# Side-chain changes in a nanobody modelled against an HPt domain-containing protein

A glutamate on one of the target's helices, set among other acidic residues, was the landmark of the site examined here. The target was an HPt domain-containing protein from Gammaproteobacteria, possibly represented by just one domain, and the binder was a nanobody (VHH). All structures and binding effects below came from computational prediction, and none was measured at the bench.

Target sequence: MSEYSYGWEKLHVSIHALAGPGTQSERLVNAVVFNLIHIDSGVDLPPSIRDEFEEFISYISSGEPKGEEGTVEAKVNTFSDFDLKLAVERIISFYDQVCRYMEPS

Starting nanobody sequence: QVQLVESGGGLVQAGGSLRLSCAASGSNGRVLEMGWYRQAPGKQRELVATITGRGRTTYADSVKGRFTISRDNAKNTVYLQMNSLKPEDTAVYYCRHLEIGPNGLYAYWGQGTQVTVSS

The two are predicted to dock like this:
């Protein structure tokens, strides 16, 4: 098992959330909120993607809540269809990159 | 409840220095990002600097080279060293933490500390 198994697992489950039920906005919020924010980039991710991953989290959590929603939902509520597609593609890219560090068991 | 308490503000002459501190209490979650924002009278609040758990920093262009953000993870405290201060830096400075909660990331803000730079 790779030293990045936890980061891989969270990205893997986030892909399943993206493929799950609900609107694309709901799936994106769930993928981030329940999986990706729990990744400790300095421990769980390869050095080569740490800065990009942290930038992504900062970006997608930059919303200004108007009620009781979290910052991620607040941000995603502002997304166009293009913003949604791009965010999903960035998550897939992180997963693909981490997979390259995983060894066969 | 998370409470953020800023300190270190005050009155200083142009060219001087101040060090701001922000200590968090009541935090039960992991802090993903700490930062400093400022708001001058009649203006919108603006980002000054951020730092992640790993130590990755960002700075507003207006403060690059003069301000340094740092953190002490053991004390759950973030600092802003402000050098070469200008009258334009006069503002209320706010500390912000992004923390993991049960259902997402939540932003917590301090009460603010006044920084006044006299010419």
């Amino acid at each position: 098992m790779s030293e990045y198994s936890y980061g891989w697992e969270k990205l893997h489950v986030s892909i399943h959330a993206l493929a799950g039920p609900g609107t694309q906005s709901e799936r994106l919020v769930n993928a981030v909120v329940f999986n990706l924010i729990h990744i400790d980039s300095g421990v769980d991710l390869p050095p080569s993607i740490r800065d990009e991953f942290e930038e992504f989290i900062s970006y997608i959590s930059s919303g200004e809540p108007k009620g009781e929603e979290g910052t991620v939902e607040a941000k995603v509520n502002t997304f166009s269809d293009f913003d949604l597609k791009l965010a999903v593609e960035r998550i897939i890219s992180f997963y693909d990159q981490v997979c390259r560090y995983m060894e066969p068991s | 409840q998370v409470q953020l308490v800023e300190s270190g503000g005050g009155l200083v002459q142009a060219g001087g220095s101040l060090r701001l501190s922000c200590a968090a209490s009541g935090s039960n979650g992991r802090v993903l990002e700490m930062g400093w924002y400022r708001q001058a009278p009649g203006k919108q609040r603006e980002l000054v600097a951020t730092i992640t758990g790993r130590g990755r920093t960002t700075y507003a262009d207006s403060v690059k080279g003069r301000f340094t953000i740092s953190r002490d993870n053991a004390k759950n405290t973030v600092y802003l060293q402000m050098n070469s201060l200008k009258p334009e830096d006069t503002a209320v400075y706010y500390c912000r933490h992004l923390e993991i909660g049960p259902n997402g990331l939540y932003a917590y803000w301090g009460q603010g500390t006044q920084v006044t730079v006299s010419s």

Residues were numbered sequentially along each chain, without an antibody numbering scheme. In the starting model, the nanobody's CDR2 met that glutamate, target Glu54, and its neighbour Asp51. CDR1 reached the target backbone at Ile37 and His38, while CDR3 lay across target Ile37 and the stretch from Gly70 to Val72. Every change was made in the nanobody, and each variant was built on the running best and compared with it.

## The CDR loops along the target helices

The p.Glu33Lys/p.Asn103Ser variant was predicted to destabilize the complex and was set aside. Glu33 in CDR1 had grazed target Ser58, and Asn103 in CDR3 had only brushed target Val33 and Phe34. The variant could not be placed reliably on the target. Such faint contacts explained little, and the charge reversal could not be separated from the shortening at position 103.

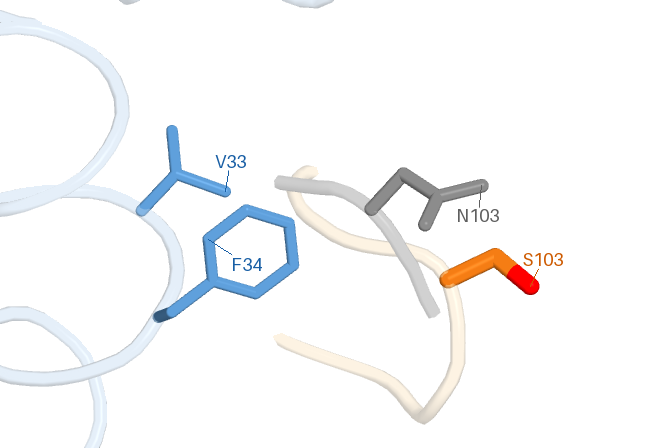
The p.Asn103Ser change near target Val33 and Phe34, overlaid on the earlier design's pose, with the old side chain gray, the new one orange and target residues blue. Throughout, dashed lines are the polar contacts of just the one model drawn; the text goes by what most predictions agree on, which may be fewer bonds.

With p.Thr52Glu/p.Arg54Asn in CDR2, computed binding went down. Thr52 had hydrogen-bonded to target Glu54, while Arg54 had formed salt bridges with target Asp51 and Glu54 and rested against Gly42 and Arg50. No dependable pose emerged. Adding a negative charge and removing a positive one probably suited this acidic surface poorly, although neither change was tested alone.

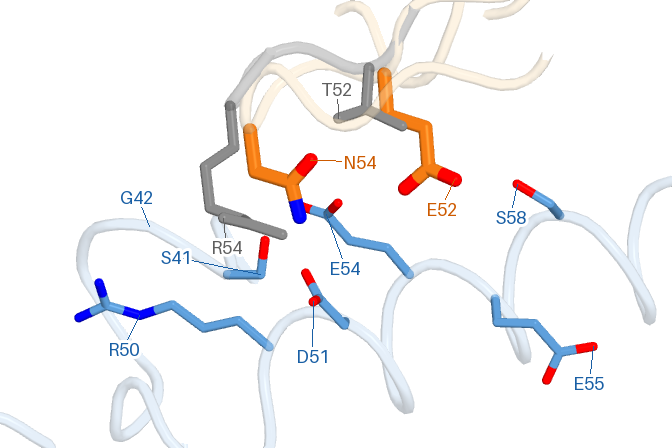
The p.Thr52Glu/p.Arg54Asn changes overlaid on the earlier design's pose, near target Arg50, Asp51, Glu54 and Glu55.

In CDR3, p.Ile100Val was predicted to stabilize the complex, and this variant became the running best. Isoleucine had lain against target Ile37 and His38, whereas valine, one carbon smaller, kept only the Ile37 contact. A compact hydrophobic group may have fitted more easily, but the contacts alone did not account for the gain.

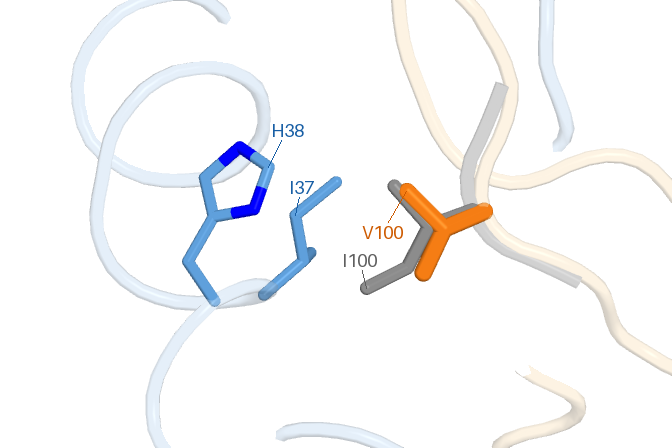
The p.Ile100Val change beside target Ile37 and His38.

Computed binding fell sharply with p.Arg30Gly in CDR1. The arginine had hydrogen-bonded to the backbone of target Ile37, and the glycine variant had no reliable placement. Arginine can donate hydrogen bonds to carbonyl oxygens at long reach, so removing the side chain probably released an anchor for this loop.

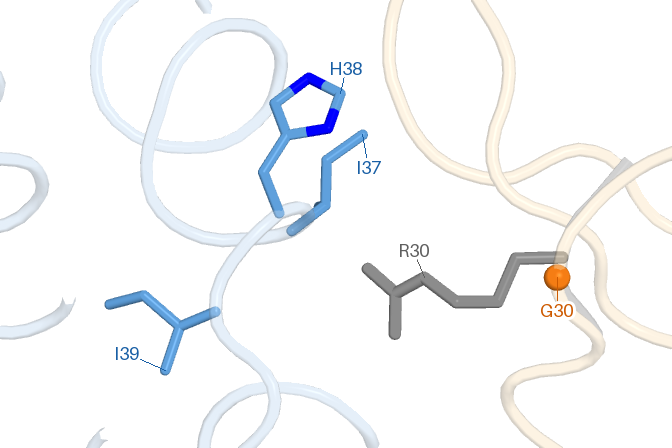
The p.Arg30Gly change overlaid on the earlier design's pose, near target Ile37, His38 and Ile39.

The pair p.Glu33Asp/p.Asn103Lys was predicted to destabilize the complex strongly. In the running best, Glu33 hydrogen-bonded to target Ser58, and Asn103 skimmed target Val33 and Phe34. The variant's position was uncertain. Aspartate may have been too short to reach the serine, or lysine unwelcome beside a hydrophobic patch. Both variants at these positions altered them together, leaving the cause unresolved.

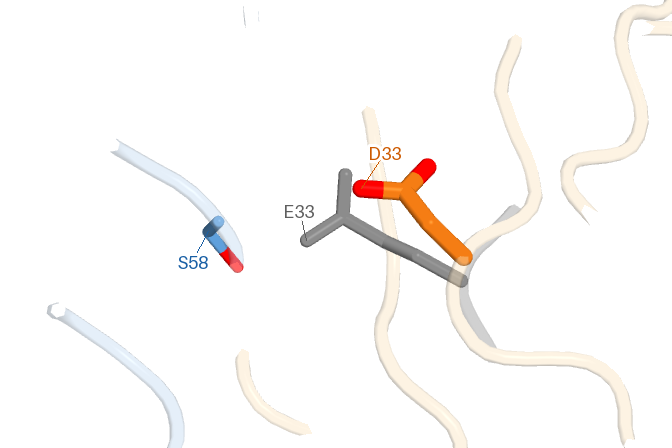
The p.Glu33Asp change near target Ser58.

## Around target Ile37, Ile57 and Ser61

Introducing p.Leu98Phe into CDR3 lowered computed binding. Leucine had touched target Ser61 and Thr71, but phenylalanine retained only Thr71. Elsewhere, nanobody Arg96 lost its hydrogen bond to the target Ser61 backbone, and Leu105 lost both its contact with target Ile37 and its main-chain pairing with Thr71. New contacts from nanobody Arg30 to target Asp40 and from Leu32 to target Ile57 evidently did not compensate. The bulky ring seemed to have shifted CDR3.

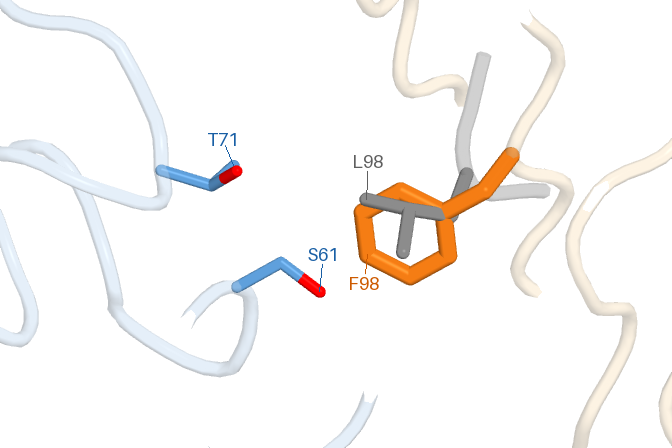
The p.Leu98Phe change beside target Ser61 and Thr71.

For p.Leu32Pro/p.Val100Leu, the prediction was a large destabilization. Leu32 in CDR1 had lightly touched target Ile37 and Ile57, and Val100 had sat against target Ile37. No trustworthy arrangement of the complex was found. Proline could have distorted CDR1, and leucine could have crowded the space that valine occupied, but their contributions were not separable.

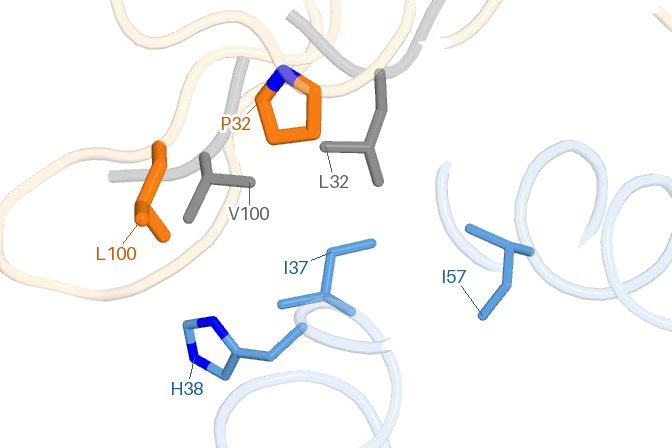
The p.Leu32Pro/p.Val100Leu changes near target Ile37, His38 and Ile57.

The single CDR2 change p.Thr52Ile sent computed binding far down. Threonine had rested against target Glu54, and with isoleucine the nanobody could not be positioned with confidence. Both residues branch at the beta carbon, but isoleucine is larger and lacks the hydroxyl. Together with the earlier glutamate change, this suggested that a small, neutral, polar residue suited the space beside the target carboxylate.

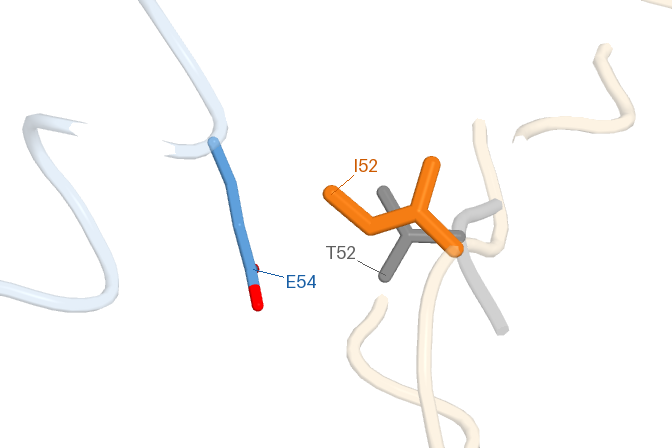
The p.Thr52Ile change next to target Glu54.

Predicted destabilization followed p.Tyr106Met in CDR3. The tyrosine had lain on target Gly70, and the methionine variant gave no dependable pose. Glycine leaves the backbone exposed, so a flat ring probably covered this loop better than a flexible chain could.

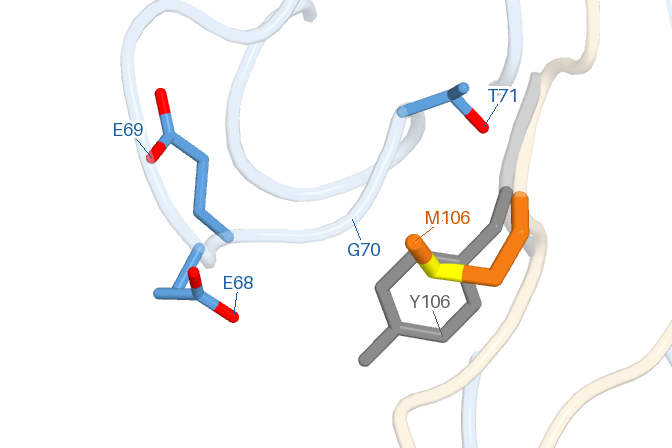
The p.Tyr106Met change beside the target segment from Glu68 to Thr71.

Under p.Leu32Asn/p.Leu98Pro, computed binding dropped steeply. Leu32 had been at the edge of target Ile37 and Ile57, and Leu98 had contacted target Ser61 and Thr71. The resulting complex was poorly defined. A polar amide beside isoleucines and a proline constraining the CDR3 backbone were both plausible causes.

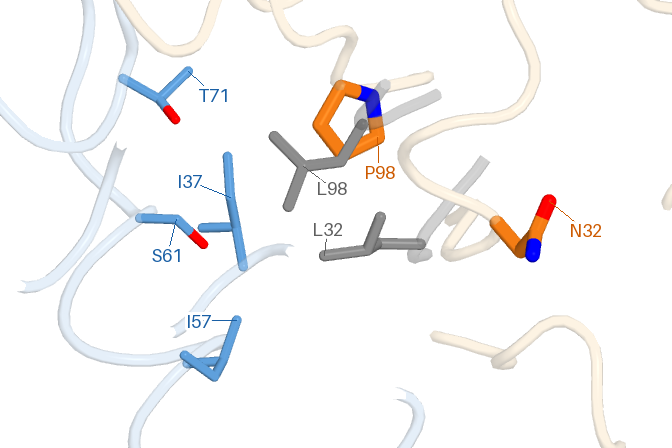
The p.Leu32Asn/p.Leu98Pro changes overlaid on the earlier design's pose, near target Ile37, Ile57, Ser61 and Thr71.

With p.Leu32Phe, computed binding went up, and the change joined Val100 in the running best. Where leucine had only grazed target Ile37 and Ile57, phenylalanine settled against Ile57 and Ser58. The larger hydrophobic side chain appeared to fill a gap between CDR1 and the target helix, something the smaller proline and asparagine were unlikely to have done.

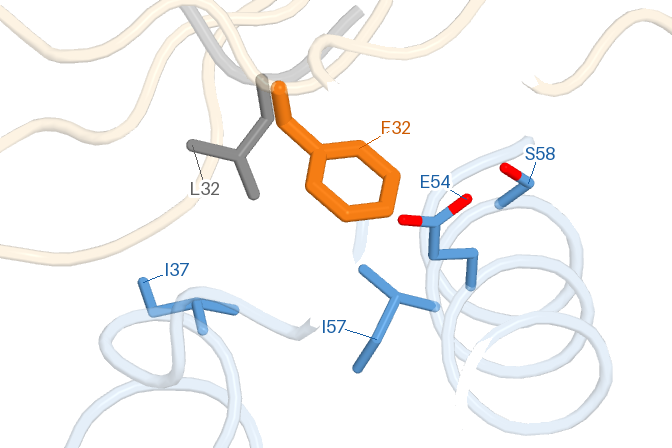
The p.Leu32Phe change among target Ile37, Glu54, Ile57 and Ser58.

The p.Arg30Ile variant was predicted to be much less stable as a complex. Arg30 now hydrogen-bonded to the backbone of target Ile37 and Ile39, and its replacement left the pose unresolved. Since isoleucine fared as poorly as glycine, the position probably needed arginine's reach and hydrogen-bond donors, which hydrophobic bulk could not supply.

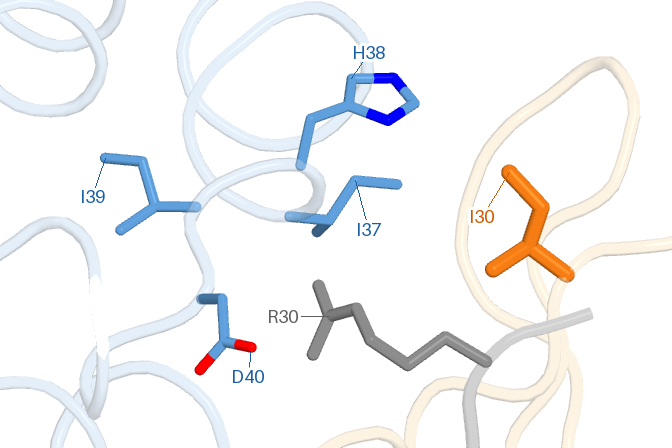
The p.Arg30Ile change near target Ile37, His38, Ile39 and Asp40.

## The Gly70–Glu73 segment, the acidic patch and the rim

Computed binding rose markedly with p.Gly104Asp in CDR3, making this variant the running best. Glycine had scarcely reached target Val33 and Ile37. Aspartate nestled against target Val33, Gly70 and Val72 and hydrogen-bonded to the backbone of Gly70, Thr71, Val72 and Glu73. Here a target loop entered a helix, and the first turn of a helix exposes backbone NH groups that a carboxylate can cap. Such capping probably outweighed repulsion from the nearby side chain of target Glu73.

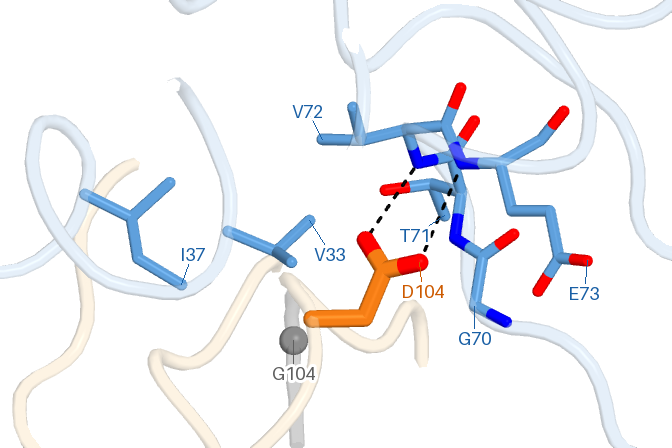
The p.Gly104Asp change beside target Val33, Ile37 and Gly70 through Glu73.

In CDR1, p.Asn28Thr left computed binding essentially unchanged and was not adopted on its own. Neither asparagine nor threonine made a lasting contact with the target, consistent with a position outside the interface.

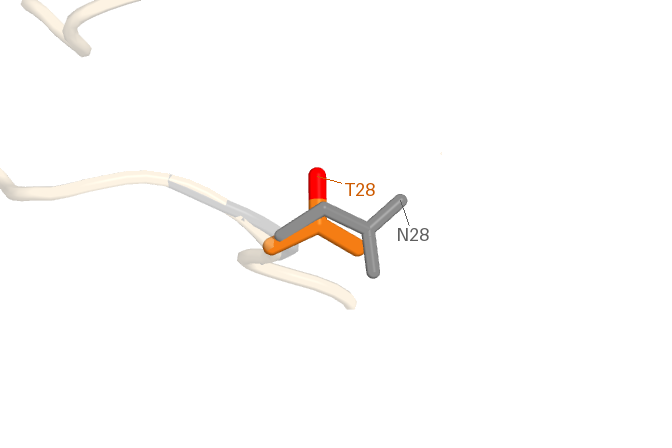
The p.Asn28Thr change, with no target residue near enough to be drawn.

The CDR3 change p.Pro102Ala had no appreciable predicted effect on stability, so the running best kept proline. That residue had brushed target Val33, Phe34 and His38, while alanine brushed only Phe34. Neither these marginal contacts nor the rigidity of the ring seemed to matter much.

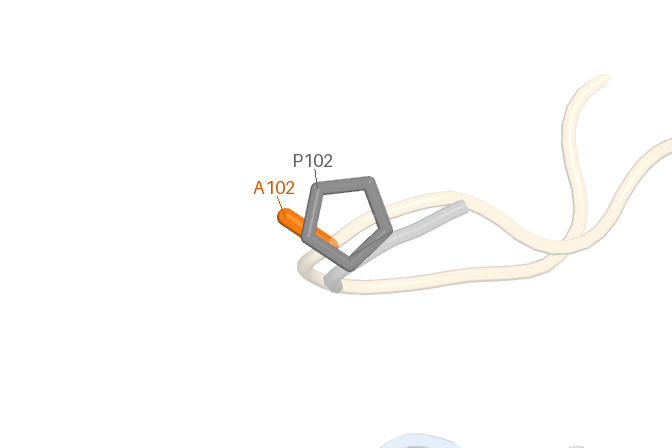
The p.Pro102Ala change, shown without target residues because none lay close enough.

A large fall in computed binding accompanied p.Arg56Gly in CDR2. Arginine had stretched across target Asp51, Glu54 and Glu55, whereas glycine hardly reached Glu54. Nanobody Arg30 also lost its hydrogen bonds to the target Ile37 and Ile39 backbone, and Phe32 exchanged its contact with target Glu54 for one with Ile37. Nanobody Arg54 gained a salt bridge to target Asp40, without rescuing the variant. Losing a long, positive side chain over the acidic patch apparently let both loops shift.

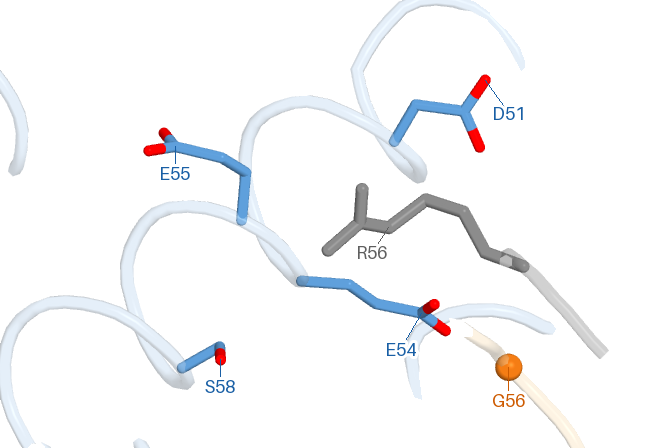
The p.Arg56Gly change near target Asp51, Glu54, Glu55 and Ser58.

Together, p.Asn28Thr/p.Leu105Met were predicted to stabilize the complex, and both entered the running best. Thr28 again stayed clear of the target. Met105 in CDR3 kept leucine's contacts with target Ile37, Ser61 and Val72 and its main-chain hydrogen bonding to Thr71, while nanobody Leu98 moved from target Thr71 to Ser61. Because p.Asn28Thr alone had been neutral, methionine was the likely source of the gain. Its unbranched chain may have fitted the same pocket more comfortably, although its list of partners showed no difference.

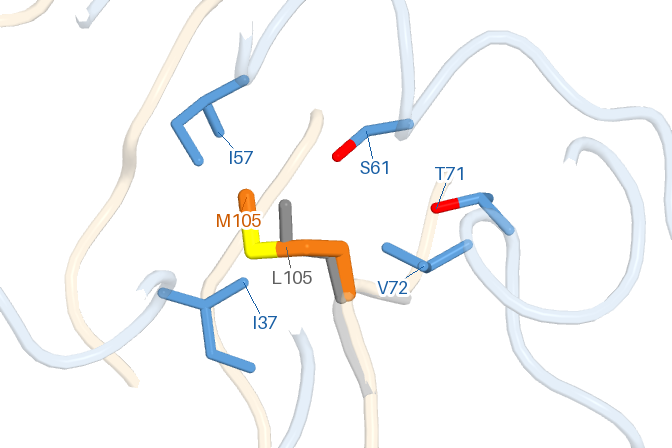
The p.Leu105Met change among target Ile37, Ile57, Ser61, Thr71 and Val72.

The p.Arg54Gly/p.Asp104Thr combination greatly reduced computed binding. Gly54 made no stable contact, forfeiting the salt bridges to target Asp51 and Glu54. Thr104 touched only target Gly70 and had none of aspartate's hydrogen bonds to the Gly70–Glu73 backbone. Nanobody Tyr106 also left target Gly70, although Pro102 gained a main-chain hydrogen bond to target His38 and Asn103 met target Phe34. Both charged anchors were removed at once, so the loss could not be apportioned.

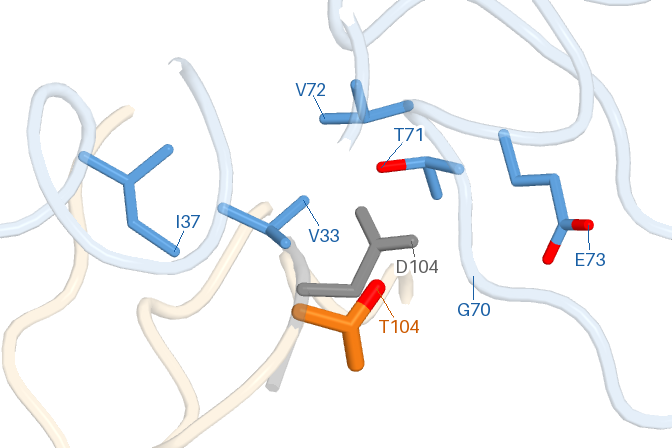
The p.Asp104Thr change near target Val33, Ile37 and Gly70 through Glu73.

Substitution p.Met105Ile was predicted to destabilize the complex and was not retained. Isoleucine preserved the contacts with target Ile37 and Ser61 and the hydrogen bonding to Thr71, but no longer reached Val72. Nanobody Arg96 lost its hydrogen bond to the target Ser61 backbone, and Leu98 lost contact with that serine. Branching close to the backbone probably fitted less well than methionine or leucine, both of which had reached target Val72.

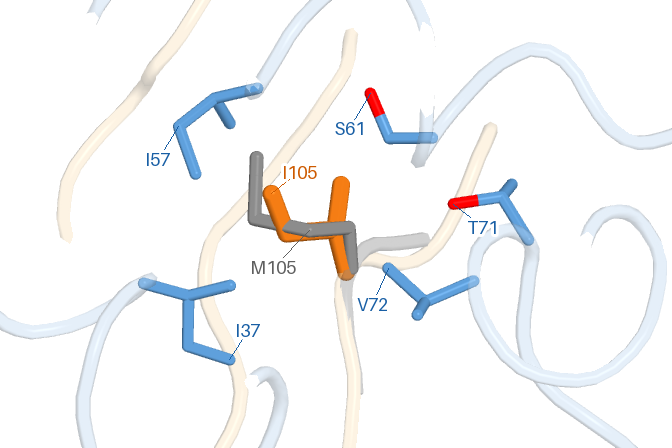
The p.Met105Ile change among target Ile37, Ile57, Ser61, Thr71 and Val72.

## The interface as a whole

The best design overall carried p.Asn28Thr/p.Leu32Phe/p.Ile100Val/p.Gly104Asp/p.Leu105Met. Its computed binding was far above that of the starting nanobody, and its interface was modelled with confidence.

Final nanobody sequence: QVQLVESGGGLVQAGGSLRLSCAASGSTGRVFEMGWYRQAPGKQRELVATITGRGRTTYADSVKGRFTISRDNAKNTVYLQMNSLKPEDTAVYYCRHLEVGPNDMYAYWGQGTQVTVSS

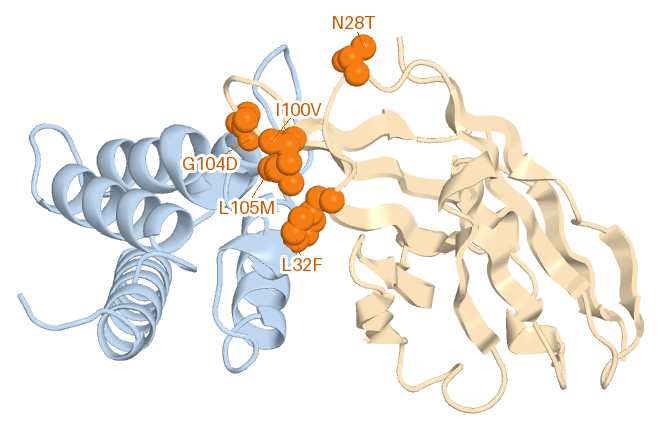
The whole final complex, with the target pale blue, the nanobody pale orange and side chains differing from the start shown as orange spheres.

The predictions favored a binder that paired polar side chains with the target's exposed backbone and acidic patch. Aspartate at nanobody position 104 suited the helix start at target Gly70–Glu73, and arginine at position 30 suited the backbone of target Ile37 and Ile39. Target Asp51, Glu54 and Glu55 were best met by Arg56, the small polar Thr52 and probably Arg54, which was never changed alone. Nanobody Glu33 and Arg96 added hydrogen bonds to target Ser58 and Ser61, though their individual worth was not established.

Between these anchors, the models favored closely sized hydrophobic groups: Phe32 against target Ile57, Val100 against Ile37, Leu98 against Ser61, Met105 between Ile37 and Val72, and the Tyr106 ring over Gly70. Nanobody positions 28 and 102 tolerated the changes tried. The predictions argued against removing the interface arginines, placing isoleucine at position 52 or 105, enlarging position 98 to an aromatic ring, or giving up the ring at position 106.